Nanobody substitutions against a phage head closure protein

An aspartate on one strand of the target, a phage head closure protein from Eubacteriales, lay beneath CDR2 of the starting nanobody and was hydrogen bonded to two of its side chains. The site also took in neighboring strands and two leucines near the end of a helix. All structures and binding effects here came from a prediction model, so they are plausible estimates rather than measurements.

Target sequence: MWDEVIELGNYIETIVHGEVIQTLEWTTIFANKKSVRQSEFYEARNLGLKPELVFEVHSFEFNNNEKIRFPIGVNGKEYDIIRAYDKGEKTELTVTSFTGGEV

Starting nanobody: QVQLVESGGGSVQAGGSLRLSCAASGNISSLRYMGWFRQGPGKEREGVASIFIRSGNTYYTDSVKGRFTISQDNAKNTIYLQMNSLKPEDTAMYFCAGPAGFGSGGPSYDDIDYWGRGTQVTVSS

This is the structural model for those sequences.
Amino acid sequence: MWDEVIELGNYIETIVHGEVIQTLEWTTIFANKKSVRQSEFYEARNLGLKPELVFEVHSFEFNNNEKIRFPIGVNGKEYDIIRAYDKGEKTELTVTSFTGGEV
Amino acid sequence: QVQLVESGGGSVQAGGSLRLSCAASGNISSLRYMGWFRQGPGKEREGVASIFIRSGNTYYTDSVKGRFTISQDNAKNTIYLQMNSLKPEDTAMYFCAGPAGFGSGGPSYDDIDYWGRGTQVTVSS
């Protein structure tokens, strides 16, 4: 049923020495890895985004998270979540990866 | 609610530069990303550049890569678009936008909740 393990990332604000600091926290969940549909690919490109993958997750696991890391662990590739499509019990998360301004 | 106000548009000759600003009336950290869109004469509106507010990651459409730079100043609740090496085809009304939150259904990316009124950029030959 679930073919991958991924990390969902969420930014948490904490106070350190009187300063607000953002920390990226990761939660491990099950997911299905899917290809981006052709129509979604073209729509995202028209918005200046480059969708790369879709991860399908249980909807209850998704709480407006901002990032995915896959494979899991500190050496995994980080993605920004650019769309969450709620299908009821499951949610499809479309992601892109940052290349630092390269082509 | 967040209100967006663009500024910095104008007329410039090809090869010139302009810097657009988009000031937000609310805290932009309530948005996951913000971006610039443009609509040229007789054309559909298209995305130009976006920035993820908390990560700082930036994304560009191919036609502007290497020429435009999006940036943010979170203390001022403002994003910028530095446009260099402008071409006549960059002539458009430029809009600042913040996409909607997550959870909207459907096959499209039509959930942008916050739009500015736009600022005109005109690039002459």

Numbering ran sequentially along each chain, not by an antibody scheme. Every substitution was in the binder, and each step was compared with the template, the best design up to that point.

Step 1 was N57V in CDR2, where the asparagine hydrogen bonded to that aspartate, target D80, and lay against target F98. Predicted affinity fell sharply. The variant could not be placed with confidence, possibly because valine had nothing to offer the carboxylate.

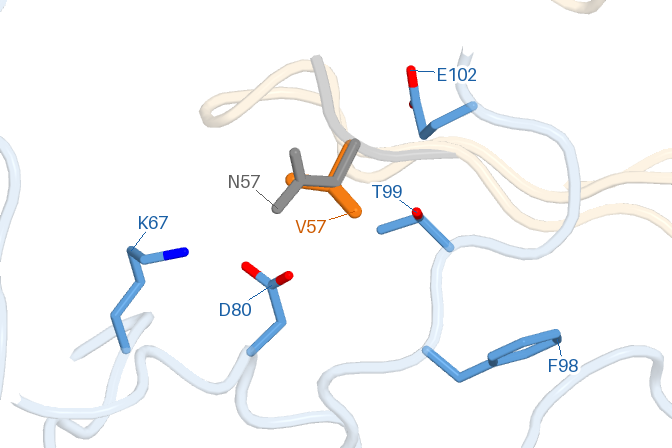
N57V near target D80 and F98, with the old side chain gray, the new one orange and target residues blue. In every panel, a dashed line is a polar contact in that particular model; a bond that most other predictions lack is treated as absent in the text.

Step 2 was R54I, also in CDR2. The arginine formed a salt bridge with target E66, lay along target Y11 and Q22, and made a backbone hydrogen bond to Q22. The variant scored far below the template and had no reliable binding pose. A short, neutral side chain presumably lacked both the reach and the charge for E66.

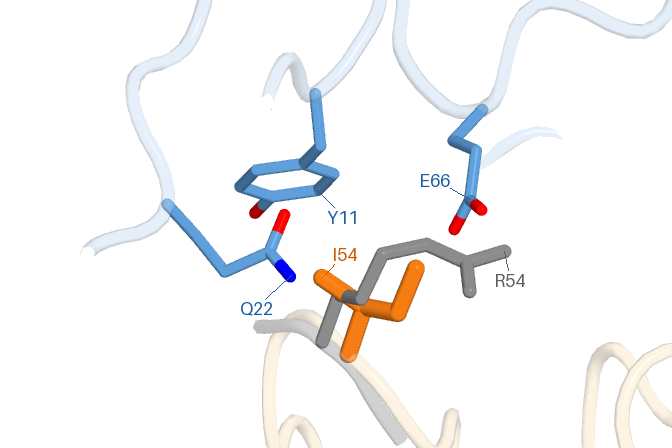
R54I with target Y11, Q22 and E66.

Step 3 made S50N in CDR2, at a serine that only grazed target L49. The result was a large predicted gain. The asparagine hydrogen bonded to the backbone of target L47 and rested against L49, while binder Y59 picked up L49 and binder F102 reached target N64. The longer amide probably bridged a gap that serine had left open. This design became the template.

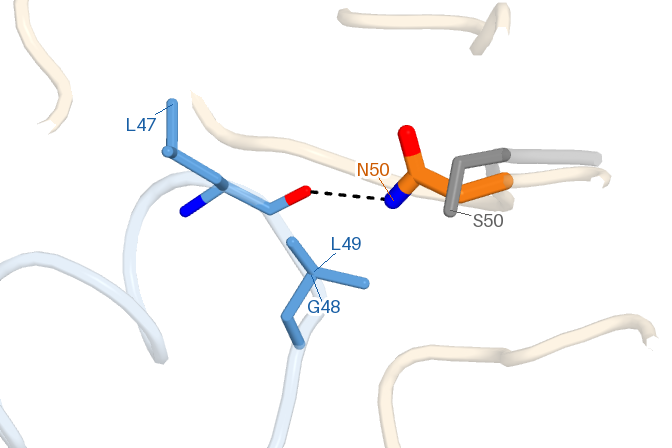
S50N beside target L47, G48 and L49.

Step 4 was Y59E. This CDR2 tyrosine covered target L49, T96, S97 and F98 and hydrogen bonded to target D80. Predicted affinity was essentially unchanged, and the template stayed. The glutamate hydrogen bonded instead to target T96 and the backbone of target K50. Binder N50 gained a bond to the target G48 backbone, and binder F52 spread onto L49 and T96. These contacts seemed to offset the missing ring.

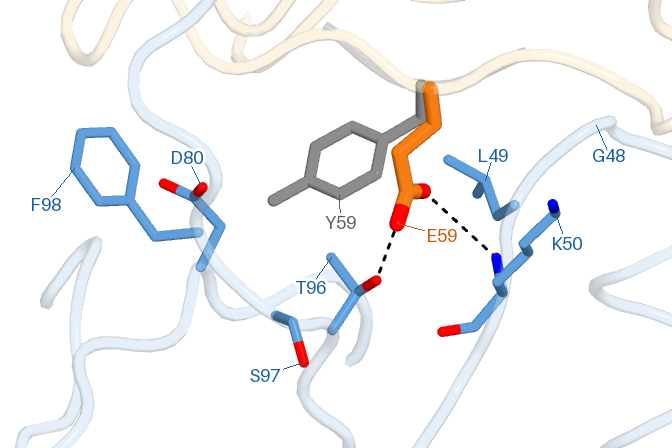
Y59E among target L49, K50, D80, T96 and F98.

Step 5 combined Y33F, N57V and I112W. Y33 in CDR1 leaned on target L49, N57 met target D80 and F98, and I112 in CDR3 had no lasting contact. The calculation strongly disfavored the set and gave no dependable complex. N57V had done as much alone, so little could be learned about the other two.

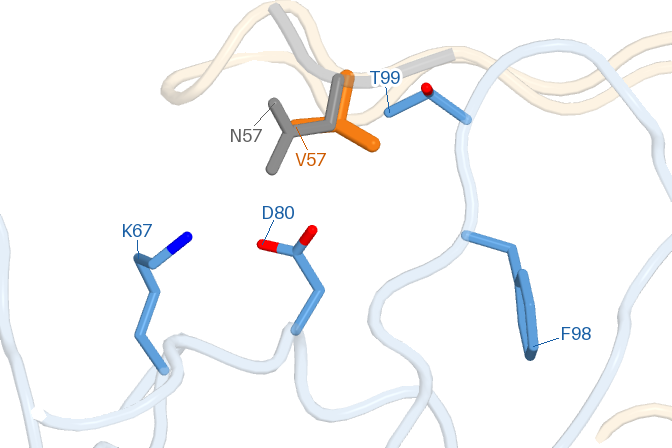
N57V, one of this step's substitutions, near target D80 and F98.

Step 6 was G106A, at a CDR3 glycine in light contact with target R83 and A84. It was predicted to impair binding. The alanine met target E40 and E43, but binder P107 traded its backbone hydrogen bond to R83 for simple packing, and binder Y109 lost E40. The methyl group appeared to shift the loop at its neighbors' expense.

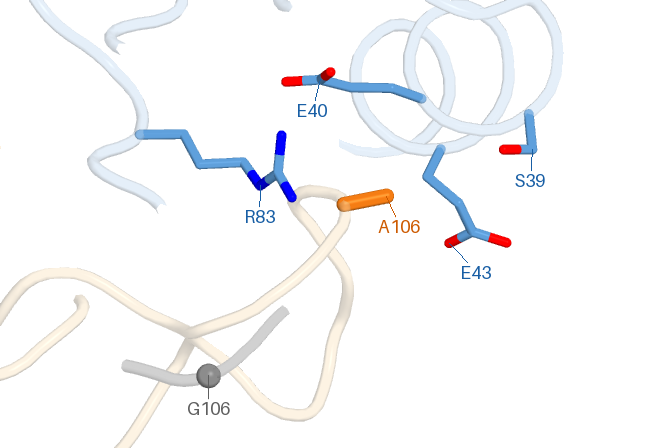
G106A near target E40, E43 and R83, with the old binder laid onto the new pose.

Step 7 brought together R32L, Y59K and Y109A. R32 in CDR1 hydrogen bonded to the target I81 backbone, and Y59 spanned the patch around target D80. Y109 hydrogen bonded to target E40 and also touched target E43, A44, L47, I82 and R83. A large predicted loss followed, with no trustworthy pose. Removing two broadly packed rings at once may have been too much, though no single substitution could be blamed.

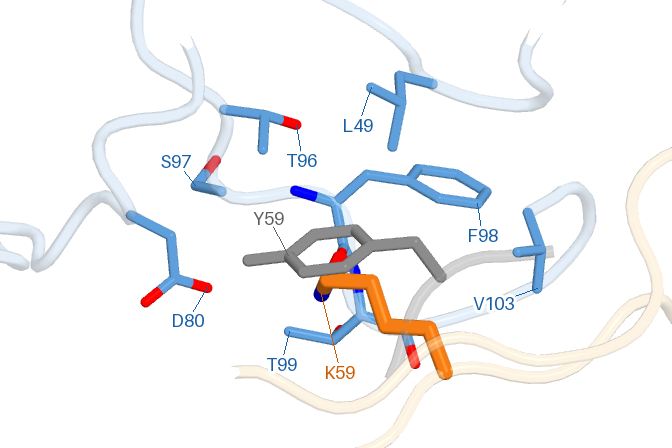
Y59K, one of this step's substitutions, with target L49, D80, T96 and F98.

Step 8 was F102D in CDR3, where the ring sat among target F62, N64, I81, R83 and A84. The variant scored about level with the template and was not kept. The aspartate only brushed N64, and binder R32 gained a hydrogen bond to that residue. The contacts did not explain why losing so much packing cost so little.

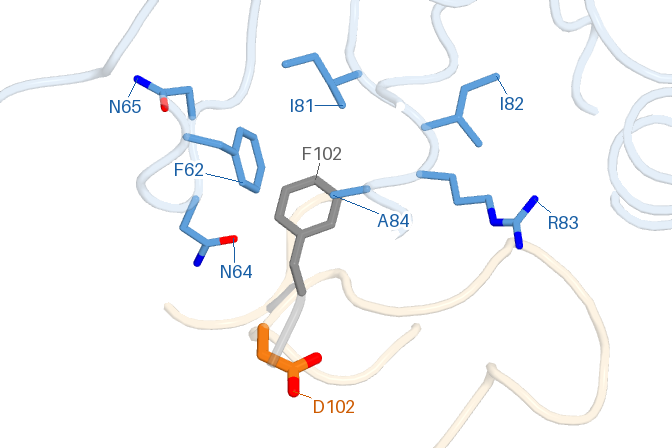
F102D among target F62, N64, I81, R83 and A84.

Step 9 was T58I, at a CDR2 threonine that just reached target F98. Predicted affinity fell. The isoleucine made the same marginal contact, and binder N57 moved against target D80, which left no evident reason for the loss.

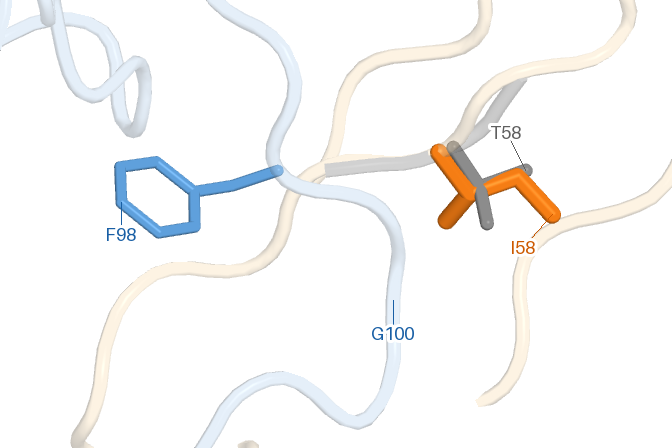
T58I near target F98 and G100.

Step 10 was S55R, replacing another CDR2 residue hydrogen bonded to target D80. It was predicted to impair binding severely, and the placement of the binder became uncertain. Although its charge complemented D80, arginine may have been too long for the space, and target K67 nearby could have repelled it.

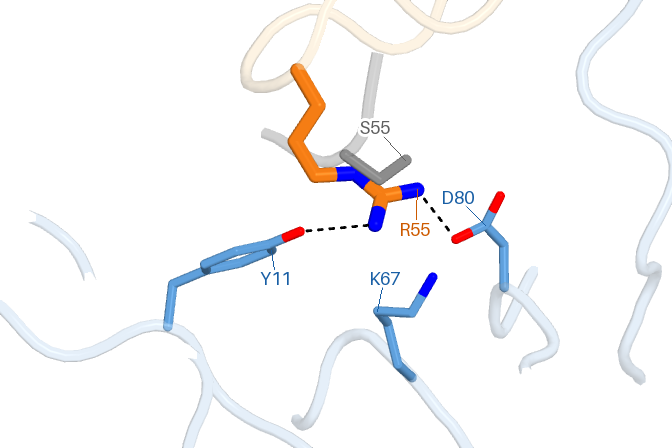
S55R with target Y11, K67 and D80.

Step 11 combined N50S, R54K and F102Y. N50 held target L47 and L49, R54 engaged target Y11, Q22 and E66, and F102 occupied the patch by target F62. The combination scored far below the template. The serine lost the bond to L47, and the lysine kept Y11 and the E66 salt bridge but lost Q22. The tyrosine retained the ring's packing and added a hydrogen bond to the target N65 backbone. Undoing step 3 was a likely contributor, although the effects were not separated.

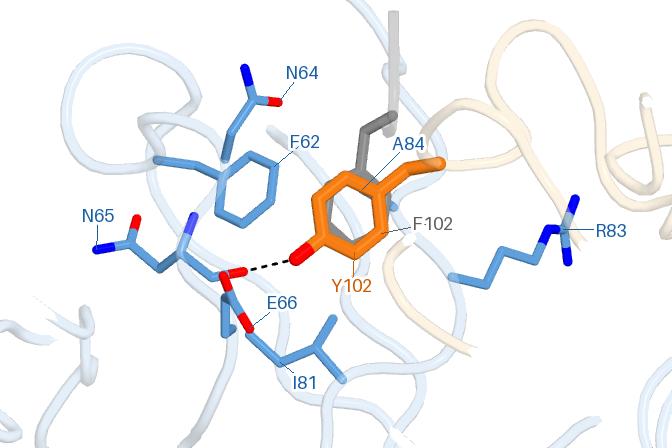
F102Y, one of this step's substitutions, with target F62, N64, N65, I81 and R83.

Step 12 made R32L alone, at the arginine bonded to the target I81 backbone. Predicted affinity rose, and the variant became the template. The leucine settled against target E66, while the salt bridge from binder D62 to target K50 lapsed. Compact packing may have served better than a flexible charged chain, but the contacts did not clearly account for the gain. R32L alone was thus an unlikely cause of the loss in step 7.

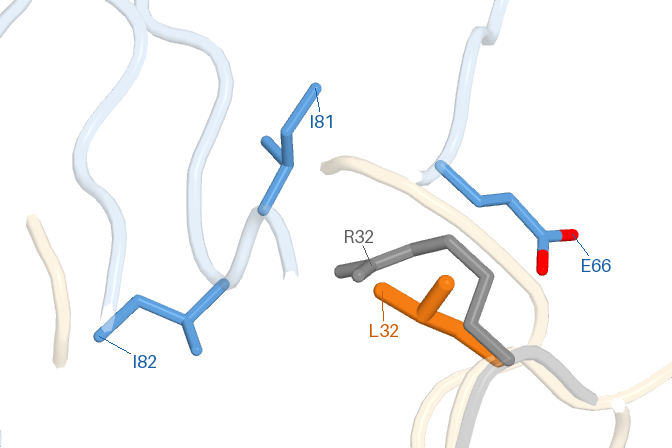
R32L beside target E66, I81 and I82.

Step 13 was F102L, at a ring that now touched target F62, N64 and I81 through A84. The calculation disfavored it. Leucine kept all of these except N64, and binder K65 lost touch with target V103. Since aspartate had given up far more without penalty on the previous template, reduced packing was not a sufficient explanation.

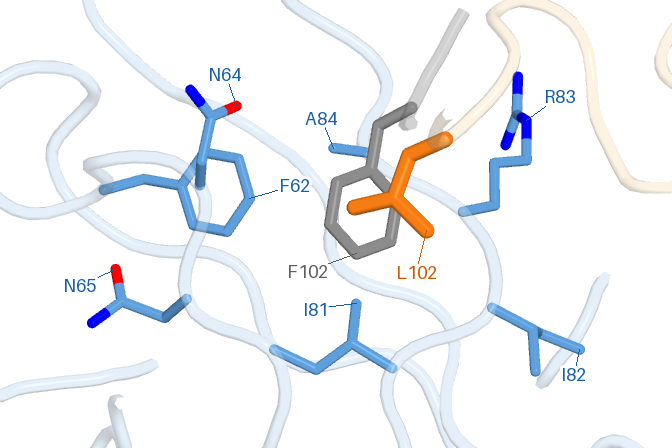
F102L among target F62, N64 and I81 through A84.

Step 14 changed CDR3 with P99G, G106P and P107G. P99 had no persistent contact, G106 skimmed target R83, and P107 rested on it. Predicted affinity fell steeply. The new P106 met target Y85, G107 only grazed target E43 and R83, G99 stayed clear, and binder Y33 lost target L49. Relocating the prolines probably reshaped the loop, but their separate effects were unknown.

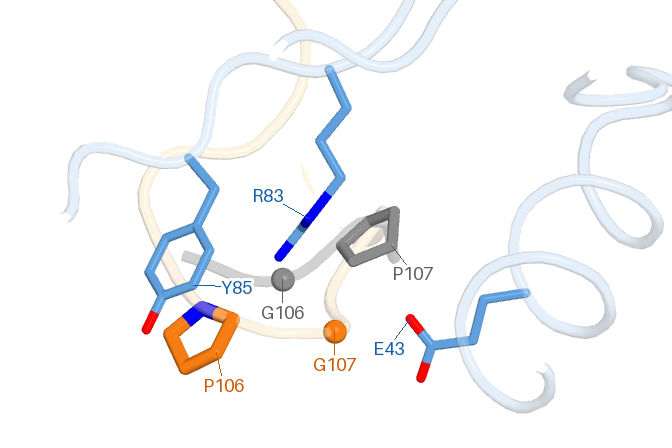
G106P and P107G near target E43, R83 and Y85, with the old binder laid onto the new pose.

Step 15 combined P107G, S108G and Y109Q. P107 lay on target R83, and S108 lightly touched target E43 and L47. In this template, Y109 rested on L47 and hydrogen bonded to the target N46 backbone. The set was predicted to improve binding and became the template. The glutamine kept the N46 bond, and both glycines made only faint contact. Binder I112 moved onto L47 and binder D62 regained target K50, though binder K65 lost target V103. A slimmer, more flexible loop may have fitted the helix better, with the credit belonging to the set as a whole.

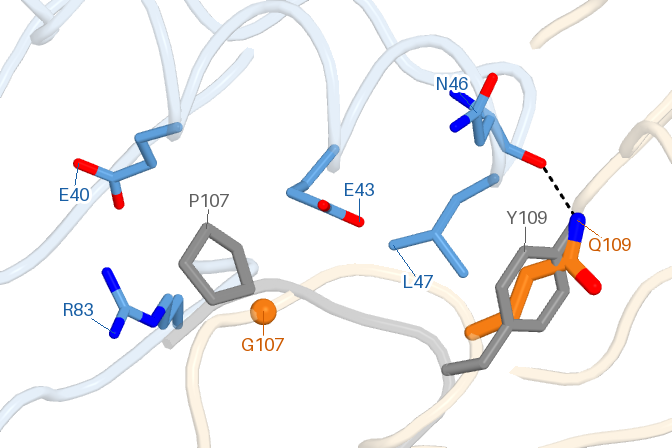
Y109Q and P107G with target E43, N46, L47 and R83.

Step 16 was Y59D, at the tyrosine still bonded to target D80 and spread over target L49 and T96 through F98. The predicted loss was large, and no convincing pose emerged. Charge alone seemed an unlikely cause, since glutamate had been tolerated on an earlier template. Aspartate was perhaps too short to make the compensating bonds to target K50 and T96.

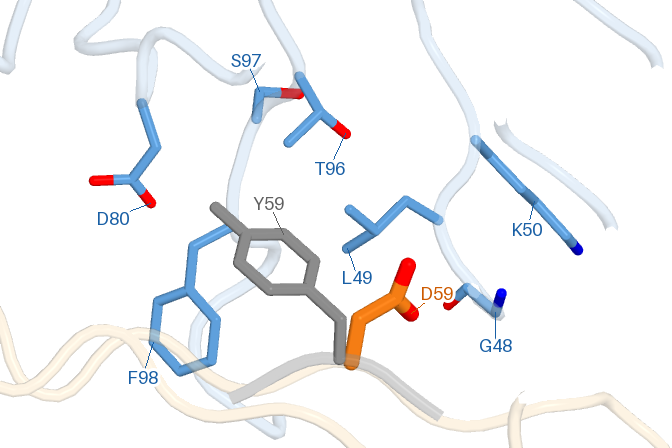
Y59D near target K50, D80 and T96, with the variant laid onto the earlier design's pose.

Step 17 was R54E, at the arginine that met target Y11 and Q22 and paired with target E66. The calculation strongly disfavored it and could not settle on a complex. Glutamate presumably turned the attraction to E66 into repulsion. Of the residues tried here, only arginine and lysine had appeared in well-defined complexes.

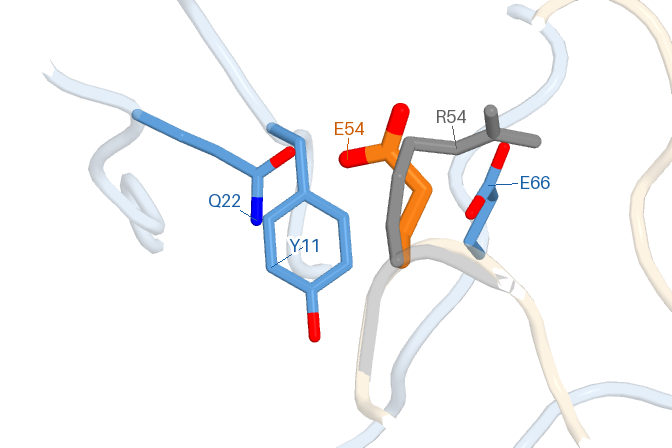
R54E with target Y11, Q22 and E66, with the variant laid onto the earlier design's pose.

Step 18 was G108P, at a glycine in faint contact with target E43 and L47. Predicted affinity dropped markedly. The proline pressed against target A44, L47 and R83, and binder G106 gained a backbone hydrogen bond to R83. Binder Q109, however, exchanged its bond to target N46 for contact with L47. The rigid ring probably forced a less suitable loop shape, which the extra contacts did not repay.

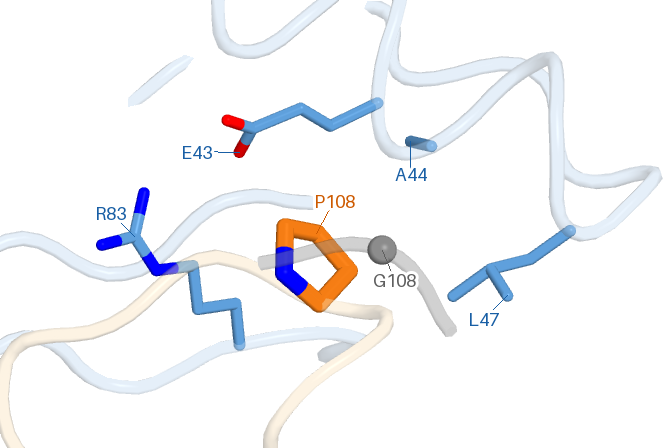
G108P among target E43, A44, L47 and R83.

Step 19 was G103F, at a CDR3 glycine that just reached target A84. Predicted binding held about steady, and the template was retained. The new ring lay against target F62 while binder F102 lost target I82, apparently an even exchange.

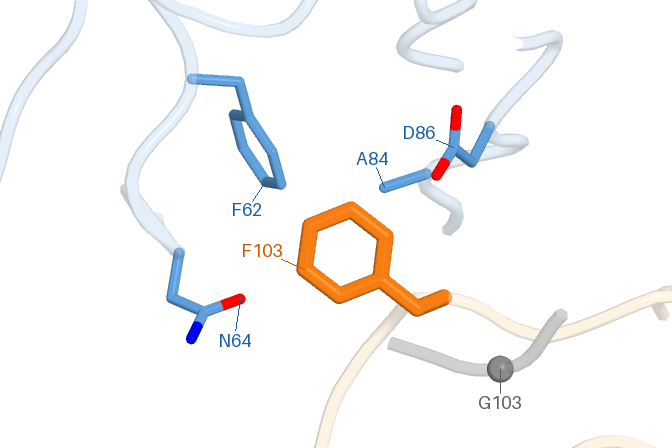
G103F near target F62 and A84, with the old binder laid onto the new pose.

The best design overall was the template from step 15, carrying R32L, S50N, P107G, S108G and Y109Q. It scored far above the starting nanobody, and its interface was predicted with confidence.

Final nanobody: QVQLVESGGGSVQAGGSLRLSCAASGNISSLLYMGWFRQGPGKEREGVANIFIRSGNTYYTDSVKGRFTISQDNAKNTIYLQMNSLKPEDTAMYFCAGPAGFGSGGGGQDDIDYWGRGTQVTVSS

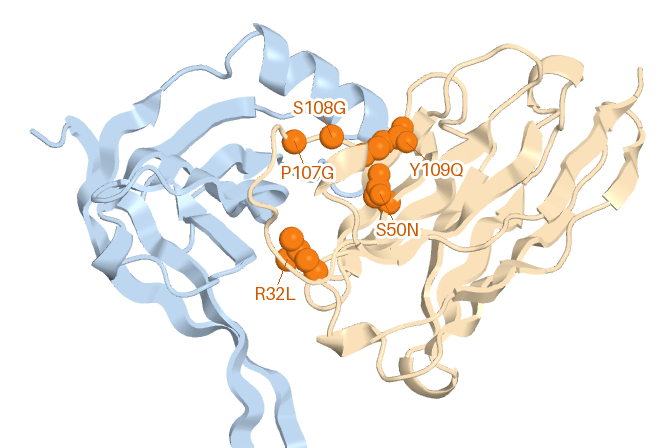
The final complex, with the target pale blue, the binder pale orange and side chains that differ from the start as orange spheres.

Against this target, the predictions favored a precisely fitted polar CDR2. They favored an amide at binder position 50 for the target L47 backbone, a long positive side chain at 54 for target E66, and small hydrogen bond donors at 55 and 57 for target D80. Position 59 appeared to need reach, supplied by tyrosine or, in a different arrangement, glutamate. Around this core, the preferred design placed binder L32 against target E66, binder F37 and I112 on target L47, and binder Y33 on target L49. Its glycine-rich CDR3 held target R83 through the backbone and target N46 through Q109. Binder F102 covered the patch by target F62, although aspartate there scored similarly.

The predictions argued against removing or reversing the charge at binder position 54, arginine at 55, valine at 57, isoleucine at 58, aspartate at 59 and leucine at 102. They also disfavored alanine at 106 and proline at 108, where new contacts came at the price of existing hydrogen bonds.